The site on this cyanophycean DUF4864 domain-containing protein posed a mixed chemical problem: its strands set glutamates among hydrophobic side chains, beside a loop containing proline and glycine. An antibody Fv had to cover nonpolar surface while accommodating charges and exposed backbone. All structures and binding outcomes here were predictions from modelled interfaces, not measurements.

Target sequence: MGEHFLSEPALVPNSAQSAERSLSAADLAAIQTVITQQITAFQADEAAMAFSFASPEIQARFQTADQFMDMVRSEYPSVYRPQSVNFEAVEIVQGSPVQAVTLLGPAGQWVTAFYQMERQADDTWRIAGCILIPLPGETI

Starting Fv: VH: QVQLVQSGAEVKKPGASVKVSCKASGYTFTDFIVHWVRQAPGQGLEYMGWILFVEDYFNYAQKFQGRVTMTRDTSISTVYMEVRRLRSDDTAVYYCATYVGIDAVWGQGTLVTVSS VL: DIVMTQSPSSLSASVGDRVTITCRASQNIGNRLHWYQHEPGKAPKLLIYATSKLAGGVTSRFSGSGSGTDFTLTISTLQPEDFATYYCLQSTLLWLTFGGGTKVDIK

A model of the two together, with the target as the first chain:
């Protein structure tokens, strides 16, 4: 199973969602906090805590926190054990915020993790996906 | 070695469609993203959008919304980019590209000529 | 979206000249700025990545500097093979953005 999770099928983005794409400073801070807390949970090997930051769709797909943690250990080593974490810009993709995070992986490799963030009904944020893309000229 | 090999040049009439293929070799496609860029004669590079290979996740430039579709066939390691309702100003060389480590790789380009 | 403003749009220079090309981002992009050389009929070629790191096989006549929003590509001693169009590219987002390009013509 790939590490990338499904998003909404790609139809033309609805222009009426432009007002919902305006993220407050509080929203941006909350997004960074959720990502930081999940990485901290990975570093502490706290599977239940790390899993709690995943969207309901991811939680349903993996079913248990241990299965999720096993996938992260094997497929996302730079997220599991980063040497450094640097938050970059946020963009809106198909109506959802994507937070770019530059990671220095455990073998000294630079990658950018693109976190698809999902706002919950209670106004909290969860991680709906994570895509690891190396930068031009960098090794994976 | 990573390589991106594109389909050959095409000549189309206004109103037709064109579908350019981009075949990757030497890479796994987990978390692999393909960008499409074009260059019209005498113009700079114009970014068209991207598609993720492992699943149907993409984003298109607003200029191409409704006219462009990007798809993939994972069984043959190929990404497709289709432009519909072609106009004469769609005449350009179309490139696929990926940016993975030192293997930032571009396809050789596909000339699409739109003329009556 | 991040807008990349590249200048000049063109320049004329002689072999041996020092050439400087600039690129400005509409917001802070850290060091995620790359430089490409493009000759008509060929695929773009990566020269400089992450602001200042030389791509494999690229001559040290090319160098890059800058940070944040302002970046510079320098060709120390222009050679005949350097007449091409140069583009900056930011990669802080999934959405890539190119500068408008700088055409370097022989004088």
């Amino acid at each position: 199973m790939g590490e990338h999770f499904l998003s909404e099928p790609a139809l033309v983005p609805n222009s009426a969602q432009s007002a919902e794409r305006s993220l407050s400073a509080a929203d941006l801070a909350a997004i960074q906090t959720v990502i930081t807390q999940q990485i901290t949970a990975f570093q502490a090997d706290e599977a239940a805590m790390a899993f709690s930051f995943a969207s309901p769709e991811i939680q349903a797909r993996f079913q248990t926190a241990d299965q999720f943690m096993d996938m992260v250990r094997s497929e996302y080593p730079s997220v599991y054990r980063p040497q450094s974490v640097n938050f970059e810009a946020v963009e809106i993709v198909q109506g959802s915020p994507v937070q770019a995070v530059t990671l220095l992986g455990p073998a000294g490799q630079w990658v950018t993790a693109f976190y698809q963030m999902e706002r919950q009904a209670d106004d909290t944020w969860r991680i709906a996906g994570c895509i690891l893309i190396p930068l031009p000229g960098e090794t994976i | 070695q990573v390589q991106l090999v594109q389909s050959g040049a095409e000549v189309k009439k206004p109103g037709a469609s064109v579908k350019v293929s981009c075949k990757a070799s030497g890479y796994t496609f987990t978390d692999f993203i393909v960008h499409w860029v074009r260059q019209a004669p005498g113009q700079g590079l114009e970014y068209m959008g991207w598609i993720l290979f492992v699943e149907d996740y993409f984003n298109y430039a607003q200029k191409f919304q409704g006219r462009v579709t990007m798809t993939r066939d994972t069984s043959i390691s190929t990404v497709y980019m289709e432009v519909r309702r072609l106009r004469s100003d769609d005449t350009a060389v179309y490139y696929c590209a990926t940016y993975v480590g030192i293997d930032a790789v571009w396809g050789q380009g596909t000339l699409v000529t739109v003329s009556s | 979206d991040i807008v990349m403003t590249q200048s000049p749009s063109s320049l004329s220079a002689s072999v041996g000249d020092r050439v400087t090309i600039t690129c400005r981002a509409s917001q802070n992009i850290g060091n995620r700025l790359h430089w490409y050389q493009h000759e008509p009929g060929k695929a773009p070629k990566l020269l400089i990545y992450a602001t200042s790191k030389l791509a494999g096989g690229v001559t040290s006549r090319f160098s890059g500097s800058g940070s944040g929003t302002d970046f510079t590509l320098t060709i120390s001693t222009l050679q005949p093979e350097d007449f091409a169009t140069y583009y900056c590219l930011q990669s802080t987002l999934l959405w890539l953005t190119f500068g408008g390009g700088t055409k370097v013509d022989i004088k």

Numbering was sequential along each chain. Binder residues are marked heavy-chain or light-chain, and unmarked residues belong to the target. Each trial was compared with the baseline, the best design up to that point.

## Trial 1

Light-chain Gly30Asn added a side chain at a CDR-L1 position with no steady target contact. The variant was predicted to bind better than the starting design and became the baseline. Light-chain Asn30 hydrogen-bonded to Glu88, and in a shifted pose light-chain Arg32 gained a hydrogen bond to Thr112. The amide probably helped by offering the carboxylate a donor that glycine lacked.

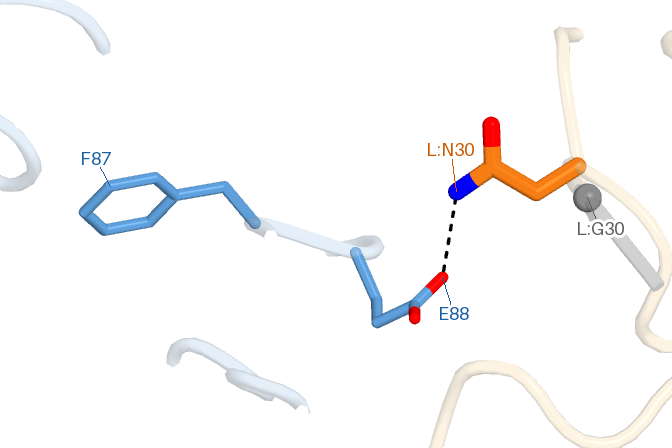
Light-chain Gly30Asn near Phe87 and Glu88, with the old residue gray, the new one orange and target residues blue. In every panel, a dashed line is a polar contact in that particular model; only those that persist from model to model count as bonds in the text.

## Trial 2

Heavy-chain Ile102Trp (CDR-H3) and light-chain Thr92Tyr (CDR-L3) enlarged residues that grazed, respectively, Gly137 and the surface around Glu88 and Ala89. The modelled complex was less stable. The tryptophan packed against Pro136 and Gly137, and the tyrosine hydrogen-bonded to Glu88 and the Ala89 backbone. However, the pose shifted, breaking hydrogen bonds to Glu91 and Thr112, so the added bulk may have cost more than it supplied.

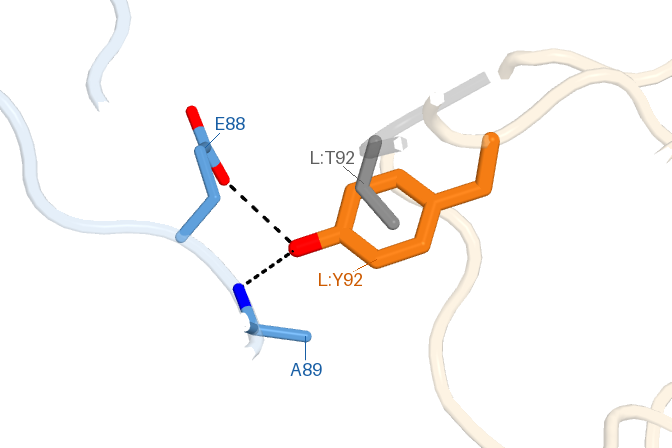
Light-chain Thr92Tyr with Glu88 and Ala89.

## Trial 3

Heavy-chain Tyr57Phe altered a CDR-H2 ring lying against Val93, Gln94, Gln116 and Ile131, while light-chain Trp95Leu replaced a CDR-L3 residue that packed against Glu91 and bonded to it through its backbone. The model expected improved binding, and both mutations were retained. As the pose shifted, the phenylalanine settled against Val93, Val98 and Gln116, and the leucine kept the backbone bond. A ring without a hydroxyl may have suited the valines, although neither mutation was tested alone.

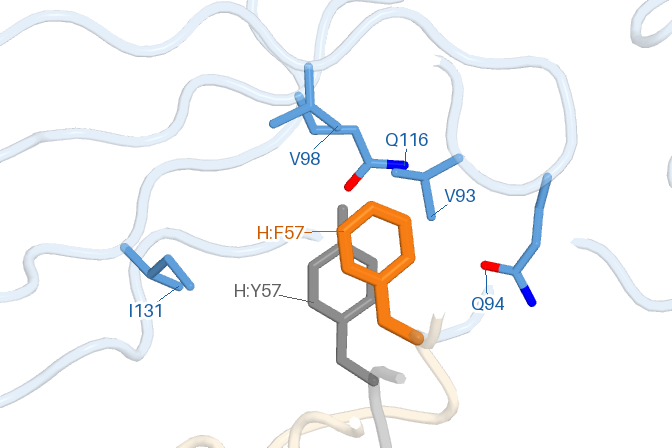
Heavy-chain Tyr57Phe with Val93, Gln94, Val98, Gln116 and Ile131.

## Trial 4

Heavy-chain Val54Asp, at a position skimming Leu6, accompanied light-chain Arg32Phe. The arginine had formed a salt bridge with Glu88, hydrogen-bonded to Thr102 and packed against Leu135. This binder was predicted to grip the target far worse. The aspartate found no steady partner, and the phenylalanine preserved the packing but neither polar interaction. Losing a cation beside Glu88 was a plausible contributor.

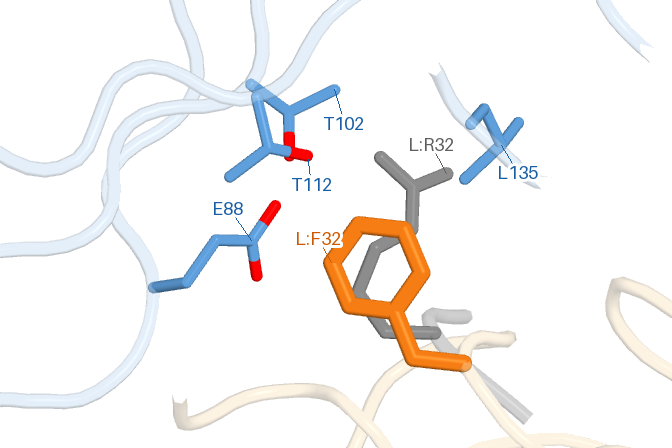
Light-chain Arg32Phe with Glu88, Thr102, Thr112 and Leu135.

## Trial 5

Light-chain Arg32Phe was next paired with light-chain Thr92Tyr, replacing the Glu88 salt-bridge partner and a threonine now hydrogen-bonded to the Ala89 backbone. The variant was a worse predicted binder than the baseline. In a shifted pose, both rings packed against Glu88 and the tyrosine also against Ala89, but the original polar bonds were gone. Aromatic packing seemed a poor substitute for them.

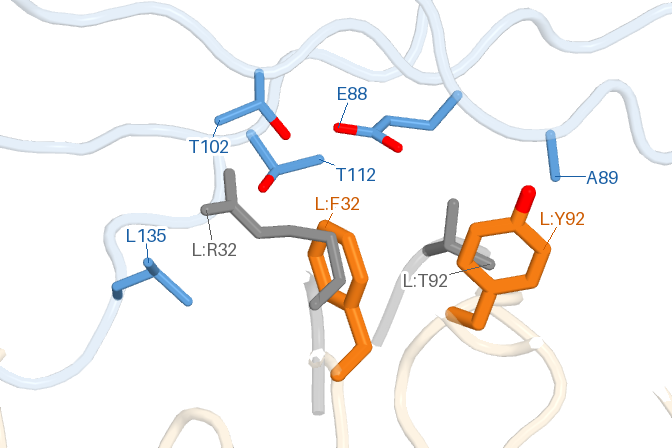
Light-chain Arg32Phe and Thr92Tyr with Glu88, Ala89, Thr102, Thr112 and Leu135.

## Trial 6

Light-chain His34Asn changed a residue resting on Pro136, and light-chain Leu95Arg changed one whose backbone bonded to Glu91. The computed complex was far less stable. No reliable pose emerged, so contacts could not explain the result. Placing a cation near a glutamate was evidently no guarantee of benefit.

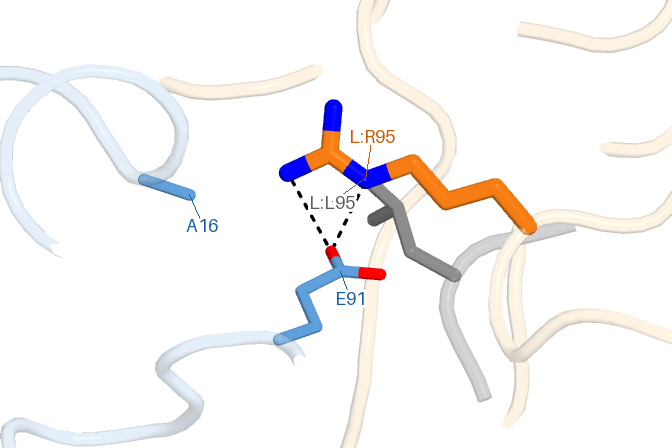
Light-chain Leu95Arg with Ala16 and Glu91.

## Trial 7

Heavy-chain Ile33Leu exchanged a CDR-H1 residue packed against Ile133 for its isomer. The model expected diminished binding. Leucine still met Ile133, but heavy-chain Phe57 traded Val98 for Ile131, and packing at Pro9 and Thr102 was lost. Isoleucine's branching close to the backbone may have positioned the surrounding loops more favorably.

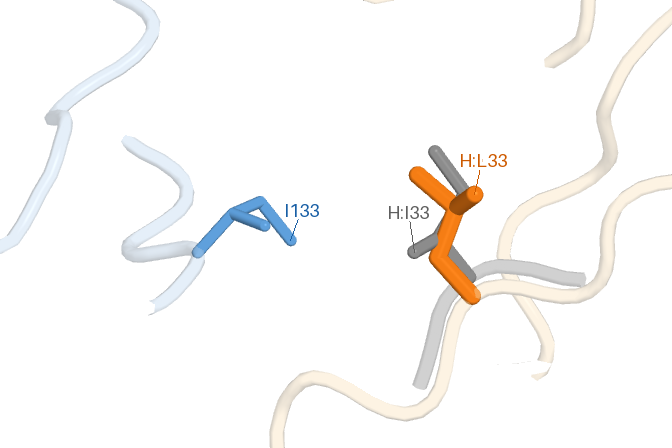
Heavy-chain Ile33Leu with Ile133.

## Trial 8

Heavy-chain Val100Ile, at a CDR-H3 position without steady target contact, was combined with light-chain Arg32Lys, whose arginine engaged Glu88, Thr102 and Leu135. The resulting binder gripped the target better in the prediction and became the baseline. The lysine hydrogen-bonded to Thr102 and Thr112 and formed its salt bridge with Glu138 instead of Glu88. Heavy-chain Tyr99 and light-chain Ser91 gained packing on Leu135. The compact ammonium group perhaps fitted better between the threonines, although the isoleucine, still without steady contact, could have contributed indirectly.

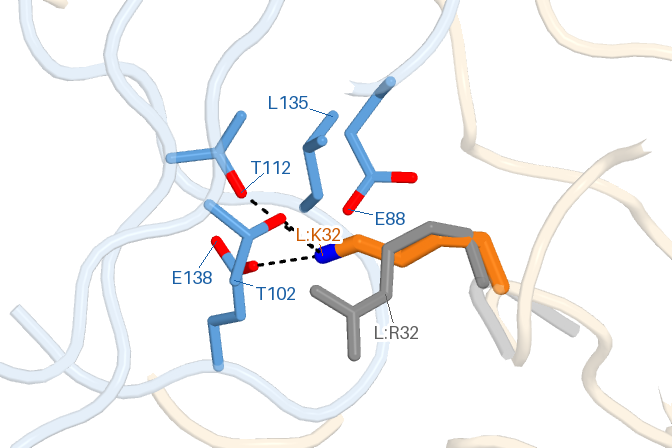
Light-chain Arg32Lys with Glu88, Thr102, Thr112, Leu135 and Glu138.

## Trial 9

Heavy-chain Phe58Tyr modified a ring against Gln94, and light-chain Leu93Glu replaced a side chain lying along Ala89, Val90 and Glu91. The variant was predicted to bind about as well as the baseline, which stayed in place. The tyrosine maintained the Gln94 contact, while the glutamate packed only against the like-charged Glu91. The contacts did not explain why this carried no evident cost.

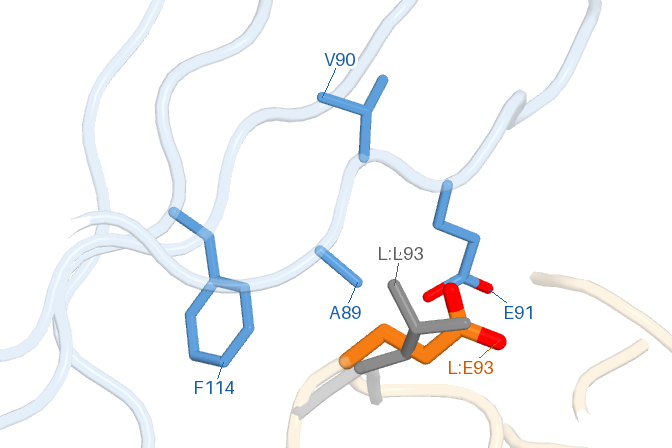
Light-chain Leu93Glu with Ala89, Val90, Glu91 and Phe114.

## Trial 10

Heavy-chain Thr30Phe and Leu52Asp replaced residues in marginal contact, the first with His4 and the second with Ile131 and Ile133. The modelled complex was less stable. The phenylalanine found no steady contact, the aspartate only brushed Ile131, and light-chain Lys32 lost its Glu138 salt bridge. An acid beside the isoleucines may have shed water without compensation.

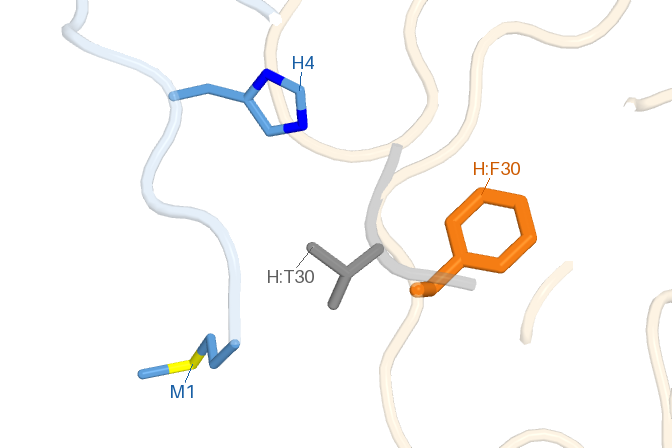
Heavy-chain Thr30Phe with Met1 and His4.

## Trial 11

Heavy-chain Thr30Asp and light-chain Leu95Asp introduced acids where threonine had brushed His4 and the leucine backbone had bonded to Glu91. The model expected greatly diminished binding. The His4 contact stayed marginal. Light-chain Asp95 kept the backbone bond but brought its charge close to Glu91, and hydrogen bonds from heavy-chain Trp50 to Glu91 and heavy-chain Asn59 to Ile92 disappeared. Repulsion may have disrupted this network.

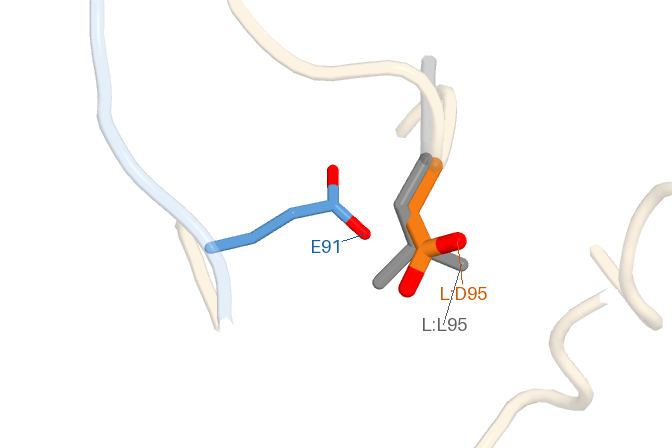
Light-chain Leu95Asp with Glu91.

## Trial 12

Light-chain Ile29Asn altered a residue scarcely reaching Glu88. Alongside it, light-chain Leu94Asn replaced a leucine that packed against Phe114 and Ile133 and bonded to Glu91 through its backbone. The predicted grip was far worse, and no dependable pose was obtained. A polar amide probably suited that hydrophobic patch poorly, though either mutation could have been responsible.

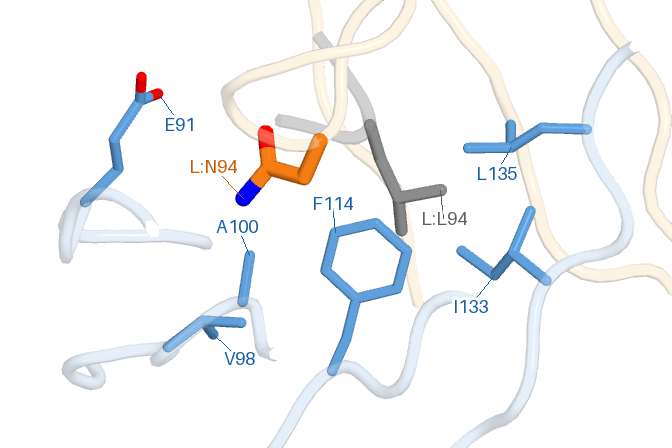
Light-chain Leu94Asn with Glu91, Val98, Ala100, Phe114, Ile133 and Leu135.

## Trial 13

Light-chain Leu94Arg, on its own, replaced the same leucine against Phe114 and Ile133. The variant was a far worse predicted binder than the baseline, again without a trustworthy pose. This isolated the position's importance and suggested that it needed a nonpolar side chain, despite the nearby Glu91.

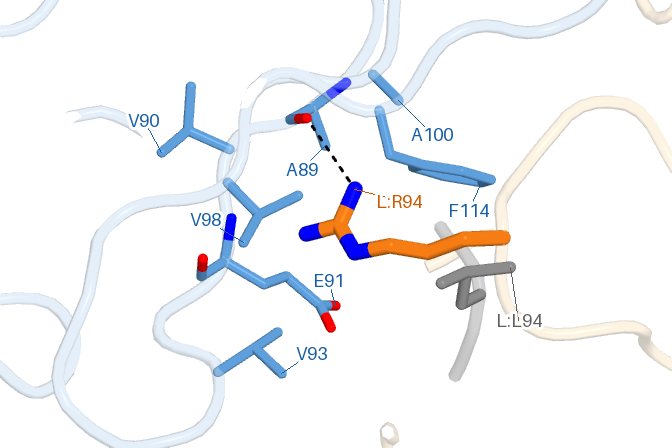
Light-chain Leu94Arg with Glu91, Val93, Val98, Ala100 and Phe114.

## Trial 14

Light-chain Ile29Leu changed the residue grazing Glu88, and light-chain Tyr49Ile removed a framework ring lying against Gly137. The computed complex was less stable. The leucine had no steady contact, and the isoleucine met Pro136 instead. The pose shifted, and heavy-chain Trp50 and Asn59 lost their hydrogen bonds to Glu91, which may have outweighed new contacts at Ile131 and Leu132.

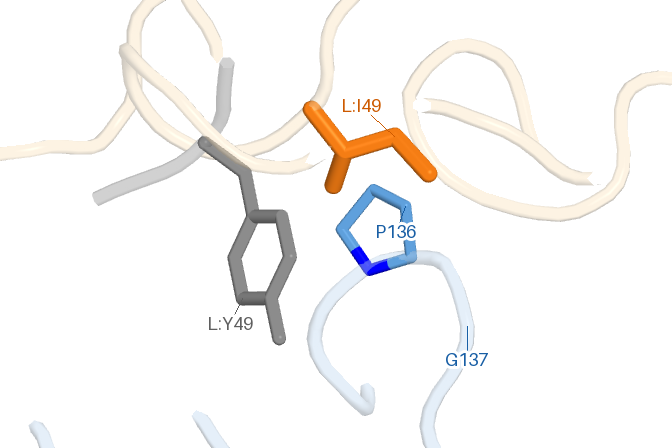
Light-chain Tyr49Ile with Pro136 and Gly137.

## Trial 15

Heavy-chain Asp31Pro replaced a hydrogen-bond partner of His4, and light-chain Thr92Asn replaced a threonine bonded to Glu88 and the Ala89 backbone. The model expected diminished binding. In a shifted pose, proline made no steady contact and asparagine only skimmed the strand, while heavy-chain bonds to Glu91 were also lost. Polarity alone apparently could not reproduce the threonine's geometry, although the proline confounded this reading.

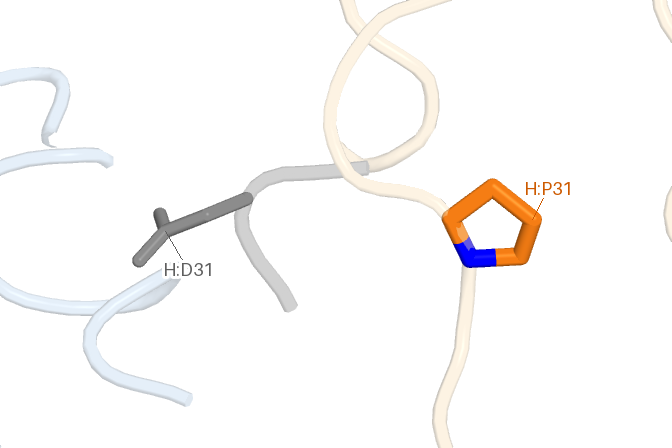
Heavy-chain Asp31Pro, with the old binder laid onto the new pose and no target residue near enough to draw.

## Trial 16

Heavy-chain Phe57His and Tyr99Arg replaced rings that covered, respectively, Leu6 and Val93 and the loop from Pro134 to Pro136. This binder was predicted to grip the target far worse. The histidine made only glancing contacts, and the pose shifted, with the arginine bonding to the backbone of Gly137 and Glu138. These bonds probably failed to repay the lost hydrophobic packing.

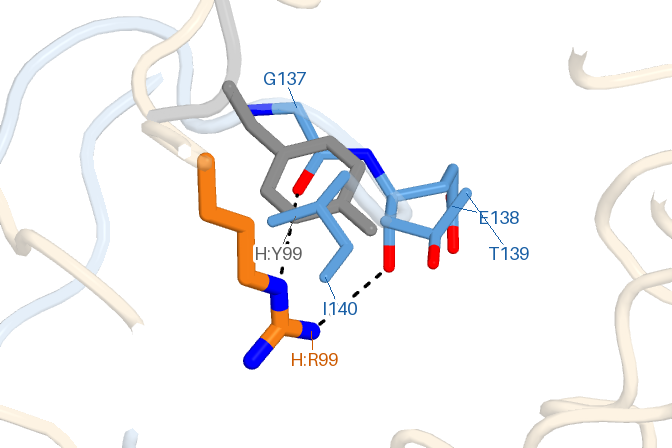
Heavy-chain Tyr99Arg with Gly137, Glu138, Thr139 and Ile140, with the old binder laid onto the new pose.

## Trial 17

Heavy-chain Thr30Val changed the residue brushing His4, and heavy-chain Gly101Ile added bulk where CDR-H3 skirted Leu135, Glu138 and Thr139. The variant was predicted to bind far worse than the baseline. The valine and isoleucine only grazed Glu3 and Pro136, respectively, and in the shifted pose heavy-chain Tyr99 lost Pro134 and Leu135. Glycine's small size or flexibility may have allowed the loops to meet closely.

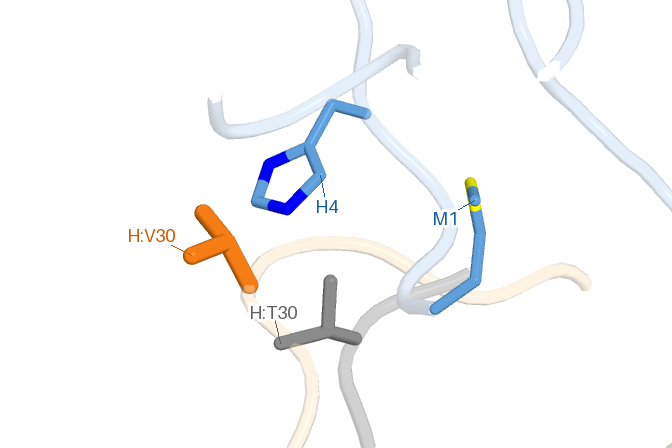
Heavy-chain Thr30Val with Met1 and His4.

## Final design and site preferences

The best design came from trial 8 and was predicted to bind far better than the starting Fv, with a confidently modelled interface. It carried heavy-chain Tyr57Phe and Val100Ile and light-chain Gly30Asn, Arg32Lys and Trp95Leu.

Final Fv: VH: QVQLVQSGAEVKKPGASVKVSCKASGYTFTDFIVHWVRQAPGQGLEYMGWILFVEDFFNYAQKFQGRVTMTRDTSISTVYMEVRRLRSDDTAVYYCATYIGIDAVWGQGTLVTVSS VL: DIVMTQSPSSLSASVGDRVTITCRASQNINNKLHWYQHEPGKAPKLLIYATSKLAGGVTSRFSGSGSGTDFTLTISTLQPEDFATYYCLQSTLLLLTFGGGTKVDIK

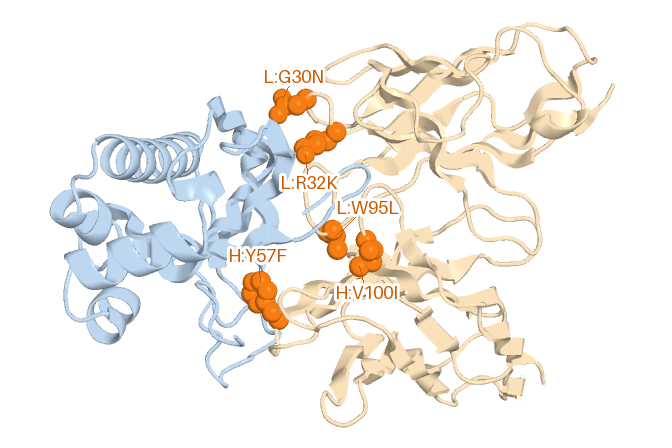
The final complex, with the target pale blue, the binder pale orange and side chains that differ from the start as orange spheres.

The predictions favored polar partners along the strand from Phe87 to Ile92: light-chain Asn30 and Thr92 at Glu88, and heavy-chain Trp50 and Asn59 with the CDR-L3 backbone at Glu91. They also favored a cation at light-chain position 32, with lysine reaching Thr102, Thr112 and Glu138 in the best design.

Elsewhere, they favored well-fitted hydrophobic side chains: light-chain Leu94 against Phe114 and Ile133, heavy-chain Ile33 against Ile133, heavy-chain Phe57 against Val93, and heavy-chain Tyr99 along Pro134 to Pro136.

The clearest substitutions to avoid were arginine at light-chain position 94 and leucine at heavy-chain position 33. Paired mutations argued less directly against charge at light-chain position 95, aromatic rings at light-chain positions 32 and 92, and bulk at heavy-chain positions 101 and 102.